# Editing a minibinder against regulatory protein RecX

Target, regulatory protein RecX: MPGSGKSADPPTLAEARQIALKLLARREHSPGEMREKLDRKHCPAEIAEQVIQRLIAERLLSEERFVEGYVQARRRRGYGPVRIREELRQRGVDKGAIEPWLDAGSRDWLEDLRRVRRKKFGAKLPGDFSERARQARFLQYRGFTAEQIQKVLSSRDTD

Starting binder: MTENAEELVIYALEHLHDLKKNGGDEEDIRSTYSKLEQILGPVSRELFEEVIRVYEEAMAAGGTREELNRALREIRRLLEAAR

Backbone model:
Amino acid sequence: MPGSGKSADPPTLAEARQIALKLLARREHSPGEMREKLDRKHCPAEIAEQVIQRLIAERLLSEERFVEGYVQARRRRGYGPVRIREELRQRGVDKGAIEPWLDAGSRDWLEDLRRVRRKKFGAKLPGDFSERARQARFLQYRGFTAEQIQKVLSSRDTD
Amino acid sequence: MTENAEELVIYALEHLHDLKKNGGDEEDIRSTYSKLEQILGPVSRELFEEVIRVYEEAMAAGGTREELNRALREIRRLLEAAR
């Protein structure tokens, strides 16, 4: 049973579109992420860009929908804006598309922080330096800013 | 539904069928349902389930090109009637 010794031909425009649609059928993608995945399938760059631009024009590929869904899902998992920003940059999303979702509702981020802290450490705020430092390190790894952490950990409980 | 979105609906239904047939991860199944809902827009739950049923019946009948084409025409009719 002789096998063909030929490498697989690069995807045609139609094949690249089919690959992209199958990916989008599973979840939203950013244009940057789609470009990377098409590149891994050995799609020529000019073909990949044609597919991406057509899908954007058809509103089937949307960086805004991807970012919105991503931020919401990561917030539910207890991650803060610093970490989410970095994750989105790694997925090829432009800074201009990211910042509106991370700056909006700064009070909401404090509420997220309070929820995450309470789940991990209980209702009582830290009573000494050592416990405050421990909680701050955890919240920092979750991706909250130093300002947000200081505001919540230094706040007085209302009576 | 636009003609361009029809390809996406087909691939999402195909993915959902494969996940259910092969005992796929429940999170993947949920994500595919969510994608279908986003593509189809505001439709009733009954219509959403009917779209899935029409596709599944075509796959149960063998999934031939002719069966799938008939299913897609019925799905388009259902969505147009709901507008």

No binding was measured; all structures and outcomes here were computed predictions.

## Variant 1: tyrosine 11 to glutamine

For predicted binding to RecX, changing tyrosine 11 to glutamine was harmful. Tyr11, on the binder's first helix, had rested against target Gln18, Leu21 and Lys22 and hydrogen-bonded to Gln18. The variant could not be placed reliably, perhaps because glutamine offered too little nonpolar surface to this patch. The starting design remained the current lead.

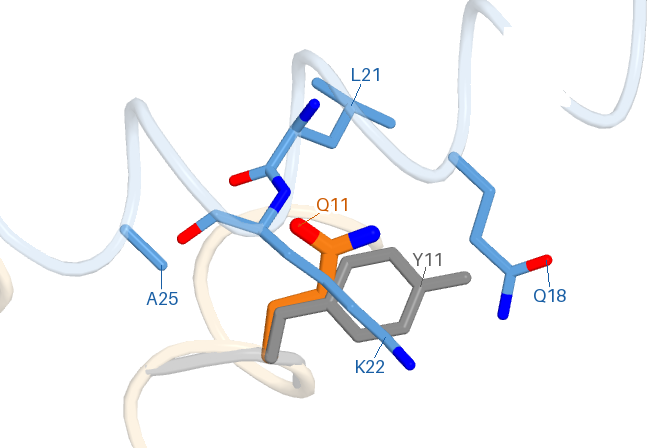
Tyrosine 11 (gray) to glutamine (orange), overlaid on the earlier pose, with target Gln18, Leu21, Lys22 and Ala25 in blue. Dashes in these pictures mark polar contacts in a single prediction; a bond that most other predictions lack is treated as absent in the text.

## Variant 2: histidine 15 to arginine

Next to the current lead, the histidine 15 to arginine variant was predicted to bind worse. His15, on the binder's first helix, had lain against target Arg26. With arginine there, no dependable binding geometry emerged, possibly because the edit brought positive charges together.

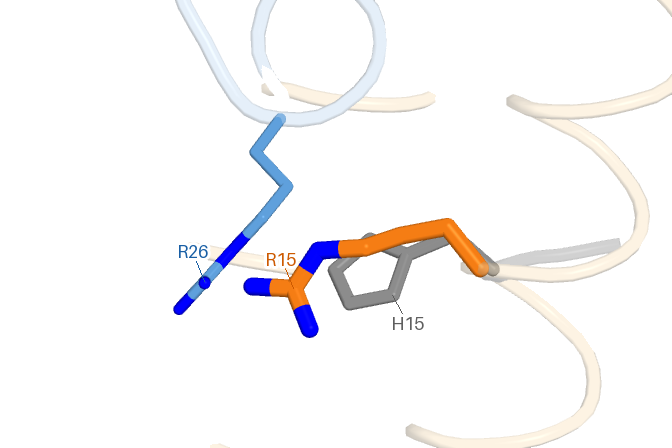
Histidine 15 to arginine, beside target Arg26.

## Variant 3: tyrosine 11 to aspartate

In the tyrosine 11 to aspartate variant, the modelled association with RecX was weaker than in the current lead. The binder's position became uncertain. Short, charged aspartate was probably a poor substitute for a ring that had covered target Leu21 and part of Lys22, even though that lysine carried the opposite charge.

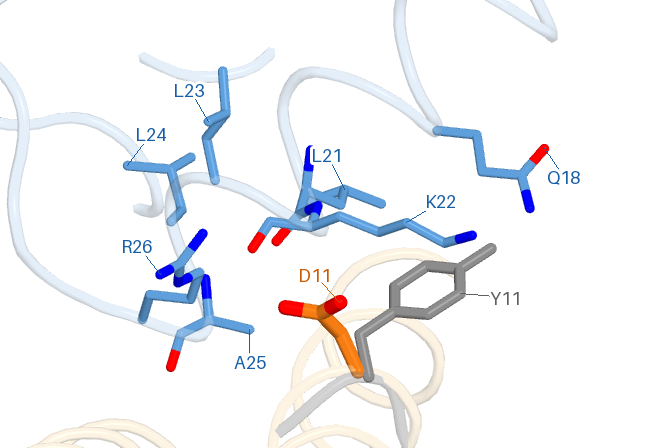
Tyrosine 11 to aspartate, overlaid on the earlier pose, with target residues including Gln18, Leu21 and Lys22.

## Variant 4: leucine 8 to arginine

The predicted effect of changing leucine 8 to arginine was weaker binding. Leu8, on the binder's first helix, had made hydrophobic contact with target Leu24 and Ala25. The variant gave no trustworthy complex, which suggested that this nonpolar surface could not readily accommodate a long, charged side chain.

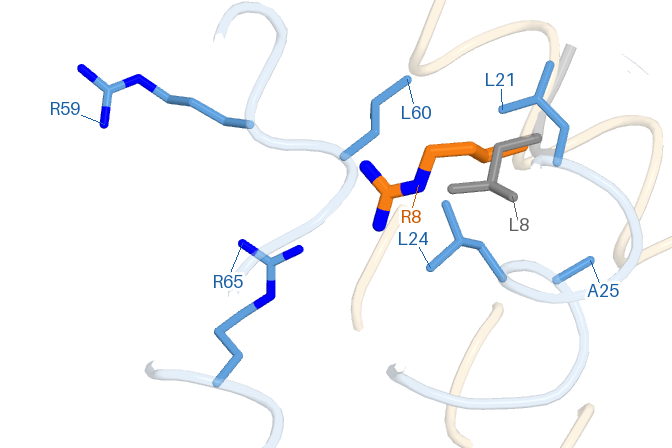
Leucine 8 to arginine, overlaid on the earlier pose, with target residues including Leu21, Leu24, Ala25 and Leu60.

## Variant 5: glutamine 38 to aspartate

Per the model, changing glutamine 38 to aspartate probably lowered affinity for RecX. Gln38, on the binder's second helix, had only grazed target Glu28 and Arg65. Aspartate's contacts could not be established. Repulsion from target Glu28 was a plausible cause, though such faint starting contacts offered little evidence.

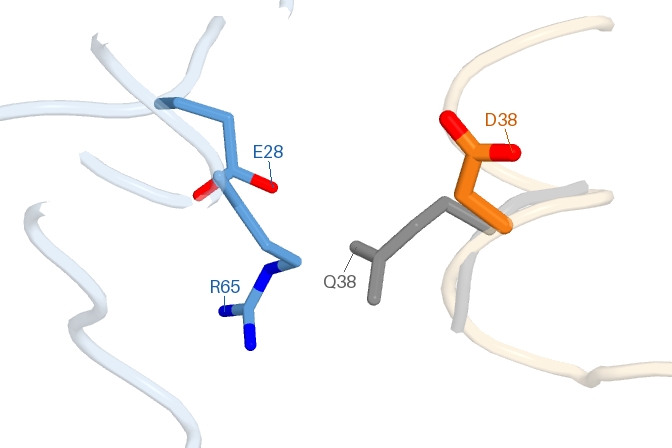
Glutamine 38 to aspartate, near target Glu28 and Arg65.

## Variant 6: alanine 5 to leucine

With alanine 5 changed to leucine, computed binding came out weaker than for the current lead. Ala5, early in the binder's first helix, had just brushed target Leu60. A larger hydrophobic side chain might have extended that contact, but the variant had no well-defined placement, so the space may have been too tight.

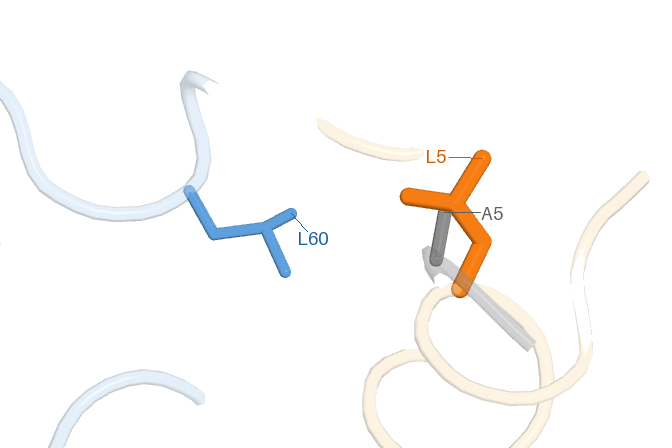
Alanine 5 to leucine, beside target Leu60.

## Variant 7: tyrosine 11 to leucine

For predicted binding to RecX, changing tyrosine 11 to leucine was highly beneficial. Leucine gave up tyrosine's hydrogen bond and packing with target Gln18 but stayed against target Leu21 and Lys22. Elsewhere, binder Thr2 gained contact with target Glu58, and binder Ala5 and Leu8 settled onto target Leu60.

Taken with the glutamine and aspartate results, this suggested that position 11 needed hydrophobic surface more than a hydrogen bond. Leucine supplied it with less bulk than tyrosine, perhaps letting the first helix sit closer. The edit was carried forward, and this variant became the current lead.

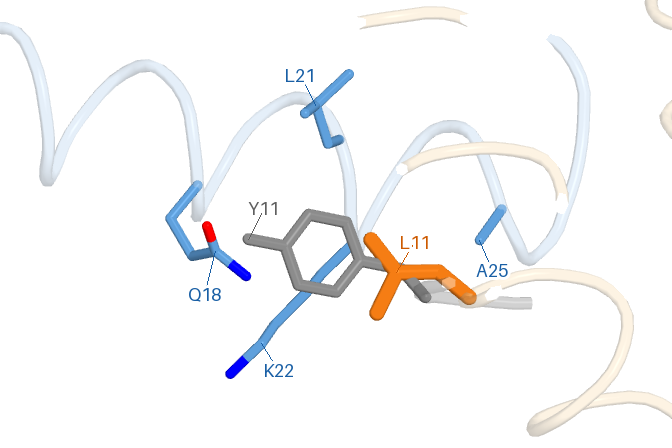
Tyrosine 11 to leucine, with target Gln18, Leu21, Lys22 and Ala25.

## Variant 8: glutamine 38 to aspartate, with Leu11 in place

Next to the current lead, the glutamine 38 to aspartate variant was predicted to bind far worse. In that lead, binder Gln38 hydrogen-bonded to the backbone of target Arg59 and to target Arg65, against which it also lay. Aspartate again left the complex unresolved. It was shorter, lacked glutamine's hydrogen-bond donor and brought negative charge near target Glu28, any of which could have contributed.

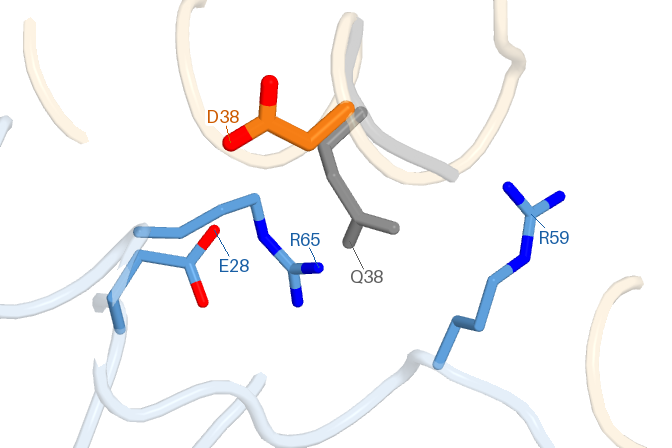
Glutamine 38 to aspartate, overlaid on the earlier pose, with target Glu28, Arg59 and Arg65.

## Variant 9: lysine 35 to alanine

In the lysine 35 to alanine variant, the modelled association with RecX was much weaker than in the current lead. Lys35, on the binder's second helix, had lain against target Leu24, formed a salt bridge with target Glu28 and hydrogen-bonded to the backbone of target Leu60, despite the nearby positive charge of target Arg65. The variant had no reliable docking position, presumably because a methyl group could replace neither lysine's reach nor its charge.

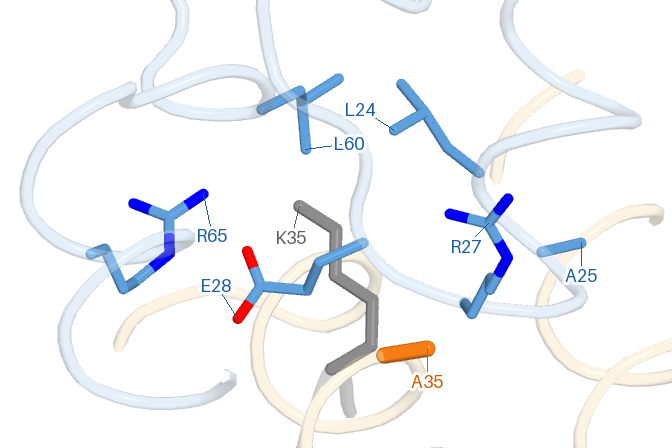
Lysine 35 to alanine, with target residues including Leu24, Glu28, Leu60 and Arg65.

## Variant 10: glutamine 38 to arginine

The predicted effect of changing glutamine 38 to arginine was stronger binding. Arginine traded glutamine's hydrogen bonds to target Arg59 and Arg65 for a salt bridge with target Glu28, and still leaned on Arg65 despite their like charges. Binder Lys35 gained a hydrogen bond to the backbone of target Leu24 and contact with target Ala25, and its charge was no longer close to target Arg65.

Pairing with target Glu28 would explain why a positive side chain helped where a negative one had hurt. This variant, carrying Leu11 and Arg38, became the current lead.

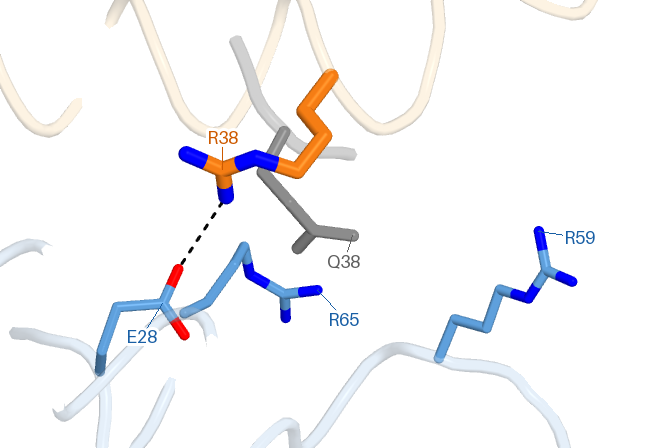
Glutamine 38 to arginine, with target Glu28, Arg59 and Arg65.

## Variant 11: asparagine 4 to arginine

Per the model, changing asparagine 4 to arginine probably lowered affinity sharply. Asn4, near the start of the binder's first helix, had hydrogen-bonded to target Arg17 and Glu58 and nestled against target Leu55. Its small amide, both donor and acceptor, suited those oppositely charged neighbors. Arginine yielded no credible arrangement, possibly because it crowded the site and repelled target Arg17.

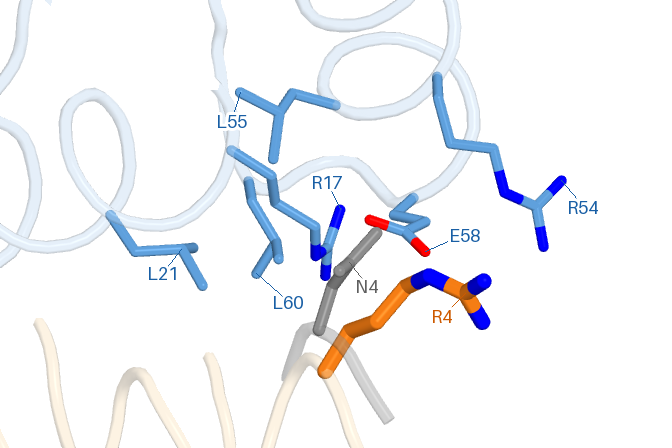
Asparagine 4 to arginine, with target residues including Arg17, Leu55 and Glu58.

## Variant 12: leucine 8 to glutamate

With leucine 8 changed to glutamate, computed binding came out far weaker than for the current lead. Binder Leu8 had by then been surrounded by target Leu21, Leu24, Ala25 and Leu60. The variant could not be positioned with any certainty, consistent with the cost of stripping water from a carboxylate to bury it among nonpolar side chains.

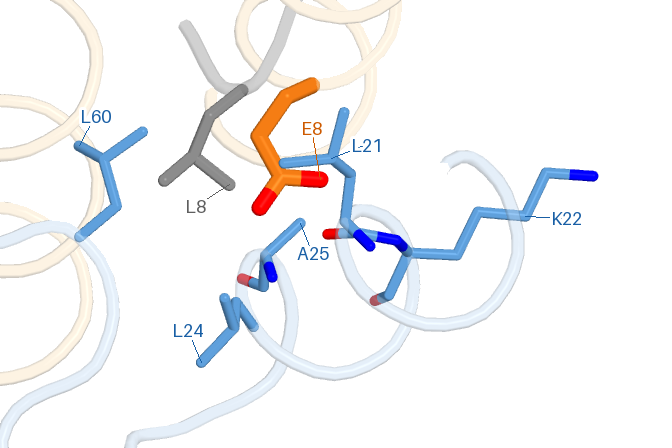
Leucine 8 to glutamate, overlaid on the earlier pose, with target residues including Leu21, Leu24, Ala25 and Leu60.

## Variant 13: lysine 35 to leucine

For predicted binding to RecX, changing lysine 35 to leucine was essentially inconsequential. Leucine kept the contact with target Ala25 but lost the salt bridge to target Glu28 and the hydrogen bond to the backbone of target Leu24. Those polar contacts seemed dispensable, perhaps because binder Arg38 also paired with Glu28. The edit was not kept.

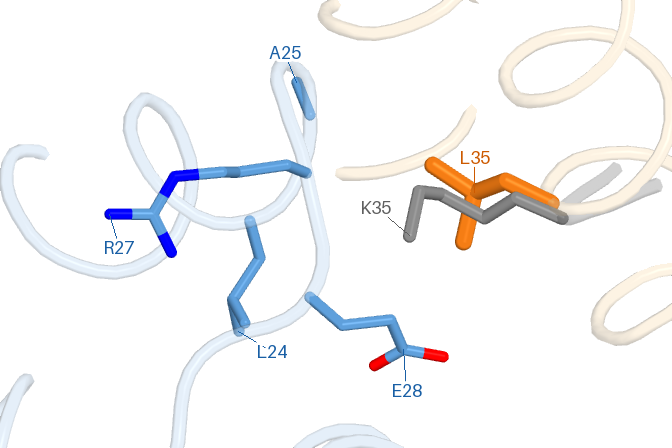
Lysine 35 to leucine, with target Leu24, Ala25, Arg27 and Glu28.

## Variant 14: leucine 8 to lysine

Next to the current lead, the leucine 8 to lysine variant was predicted to bind much worse. Leucine's fit among target Leu21, Leu24, Ala25 and Leu60 gave way to an ill-defined complex. Arginine, glutamate and lysine had all hurt here, implying that the patch disfavored charge of either sign.

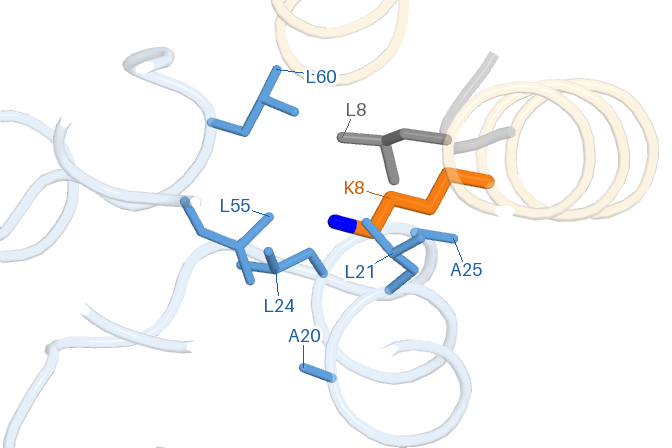
Leucine 8 to lysine, overlaid on the earlier pose, with target residues including Leu21, Leu24, Ala25 and Leu60.

## Variant 15: lysine 35 to alanine, with Arg38 in place

In this lysine 35 to alanine variant, the modelled association with RecX was weaker than in the current lead. Alanine lost lysine's salt bridge and hydrogen bond and scarcely reached target Leu24 and Ala25. Binder Glu27 also lost its salt bridge to target Arg76. New contacts did not make up the difference: binder Glu7 paired with target Arg17, binder Ala12 met target Ala25, and binder Ser31 hydrogen-bonded to the backbone of target Arg26.

Since leucine had been tolerated, position 35 appeared to need size more than charge once binder Arg38 was present. Lysine stayed.

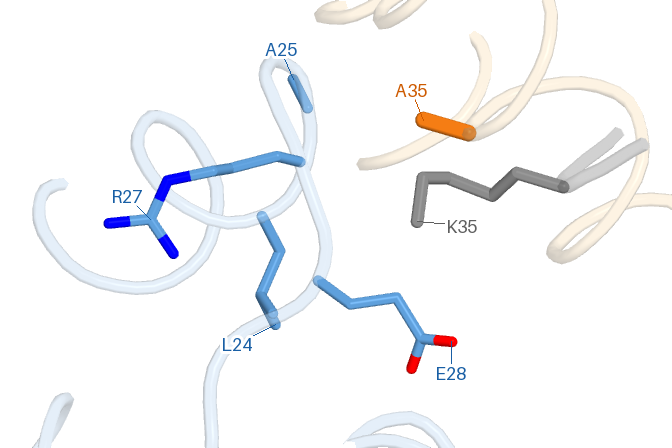
Lysine 35 to alanine, with target Leu24, Ala25, Arg27 and Glu28.

## Variant 16: glutamate 3 to threonine

Changing glutamate 3 to threonine was predicted to make binding neither appreciably stronger nor weaker. Glu3, at the start of the binder's first helix, had only skimmed target Arg17, and threonine made no consistent contact with RecX. The position seemed peripheral, and the edit was not kept.

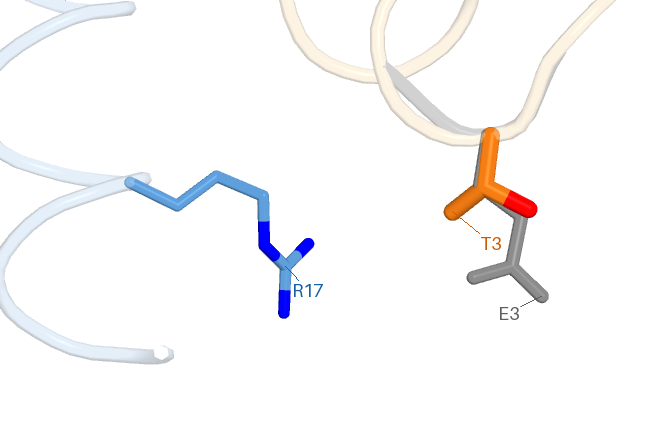
Glutamate 3 to threonine, near target Arg17.

## The final design

The best design was variant 10, which combined tyrosine 11 to leucine with glutamine 38 to arginine. It was predicted to bind far better than the starting design, and its interface was modelled with confidence.

Final binder: MTENAEELVILALEHLHDLKKNGGDEEDIRSTYSKLERILGPVSRELFEEVIRVYEEAMAAGGTREELNRALREIRRLLEAAR

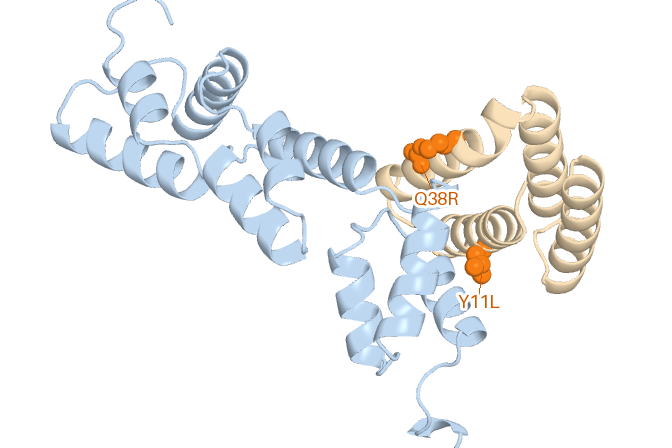
The final complex, with RecX in pale blue, the binder in pale orange and the edited side chains, Leu11 and Arg38, as orange spheres.

## What RecX wanted from a binder

The predictions favored a hydrophobic face on the binder's first helix, with Leu8 among target Leu21, Leu24, Ala25 and Leu60, and Leu11 against target Leu21 and Lys22. Beside that face they favored small residues: Ala5 against target Leu60, and polar Asn4 bridging target Arg17 and Glu58.

On the second helix, they favored arginine at position 38 to pair with target Glu28, and a side chain at position 35 large enough to reach target Ala25, either lysine or, with Arg38 present, leucine. Binder Thr2, Glu7, Glu27 and Ile39 also touched RecX but were never edited, so their importance remained untested.

The changes to avoid, according to the predictions, were charge at binder position 8, glutamine or aspartate at 11, arginine at 4 or 15, leucine's bulk at 5, aspartate at 38 and shortening to alanine at 35.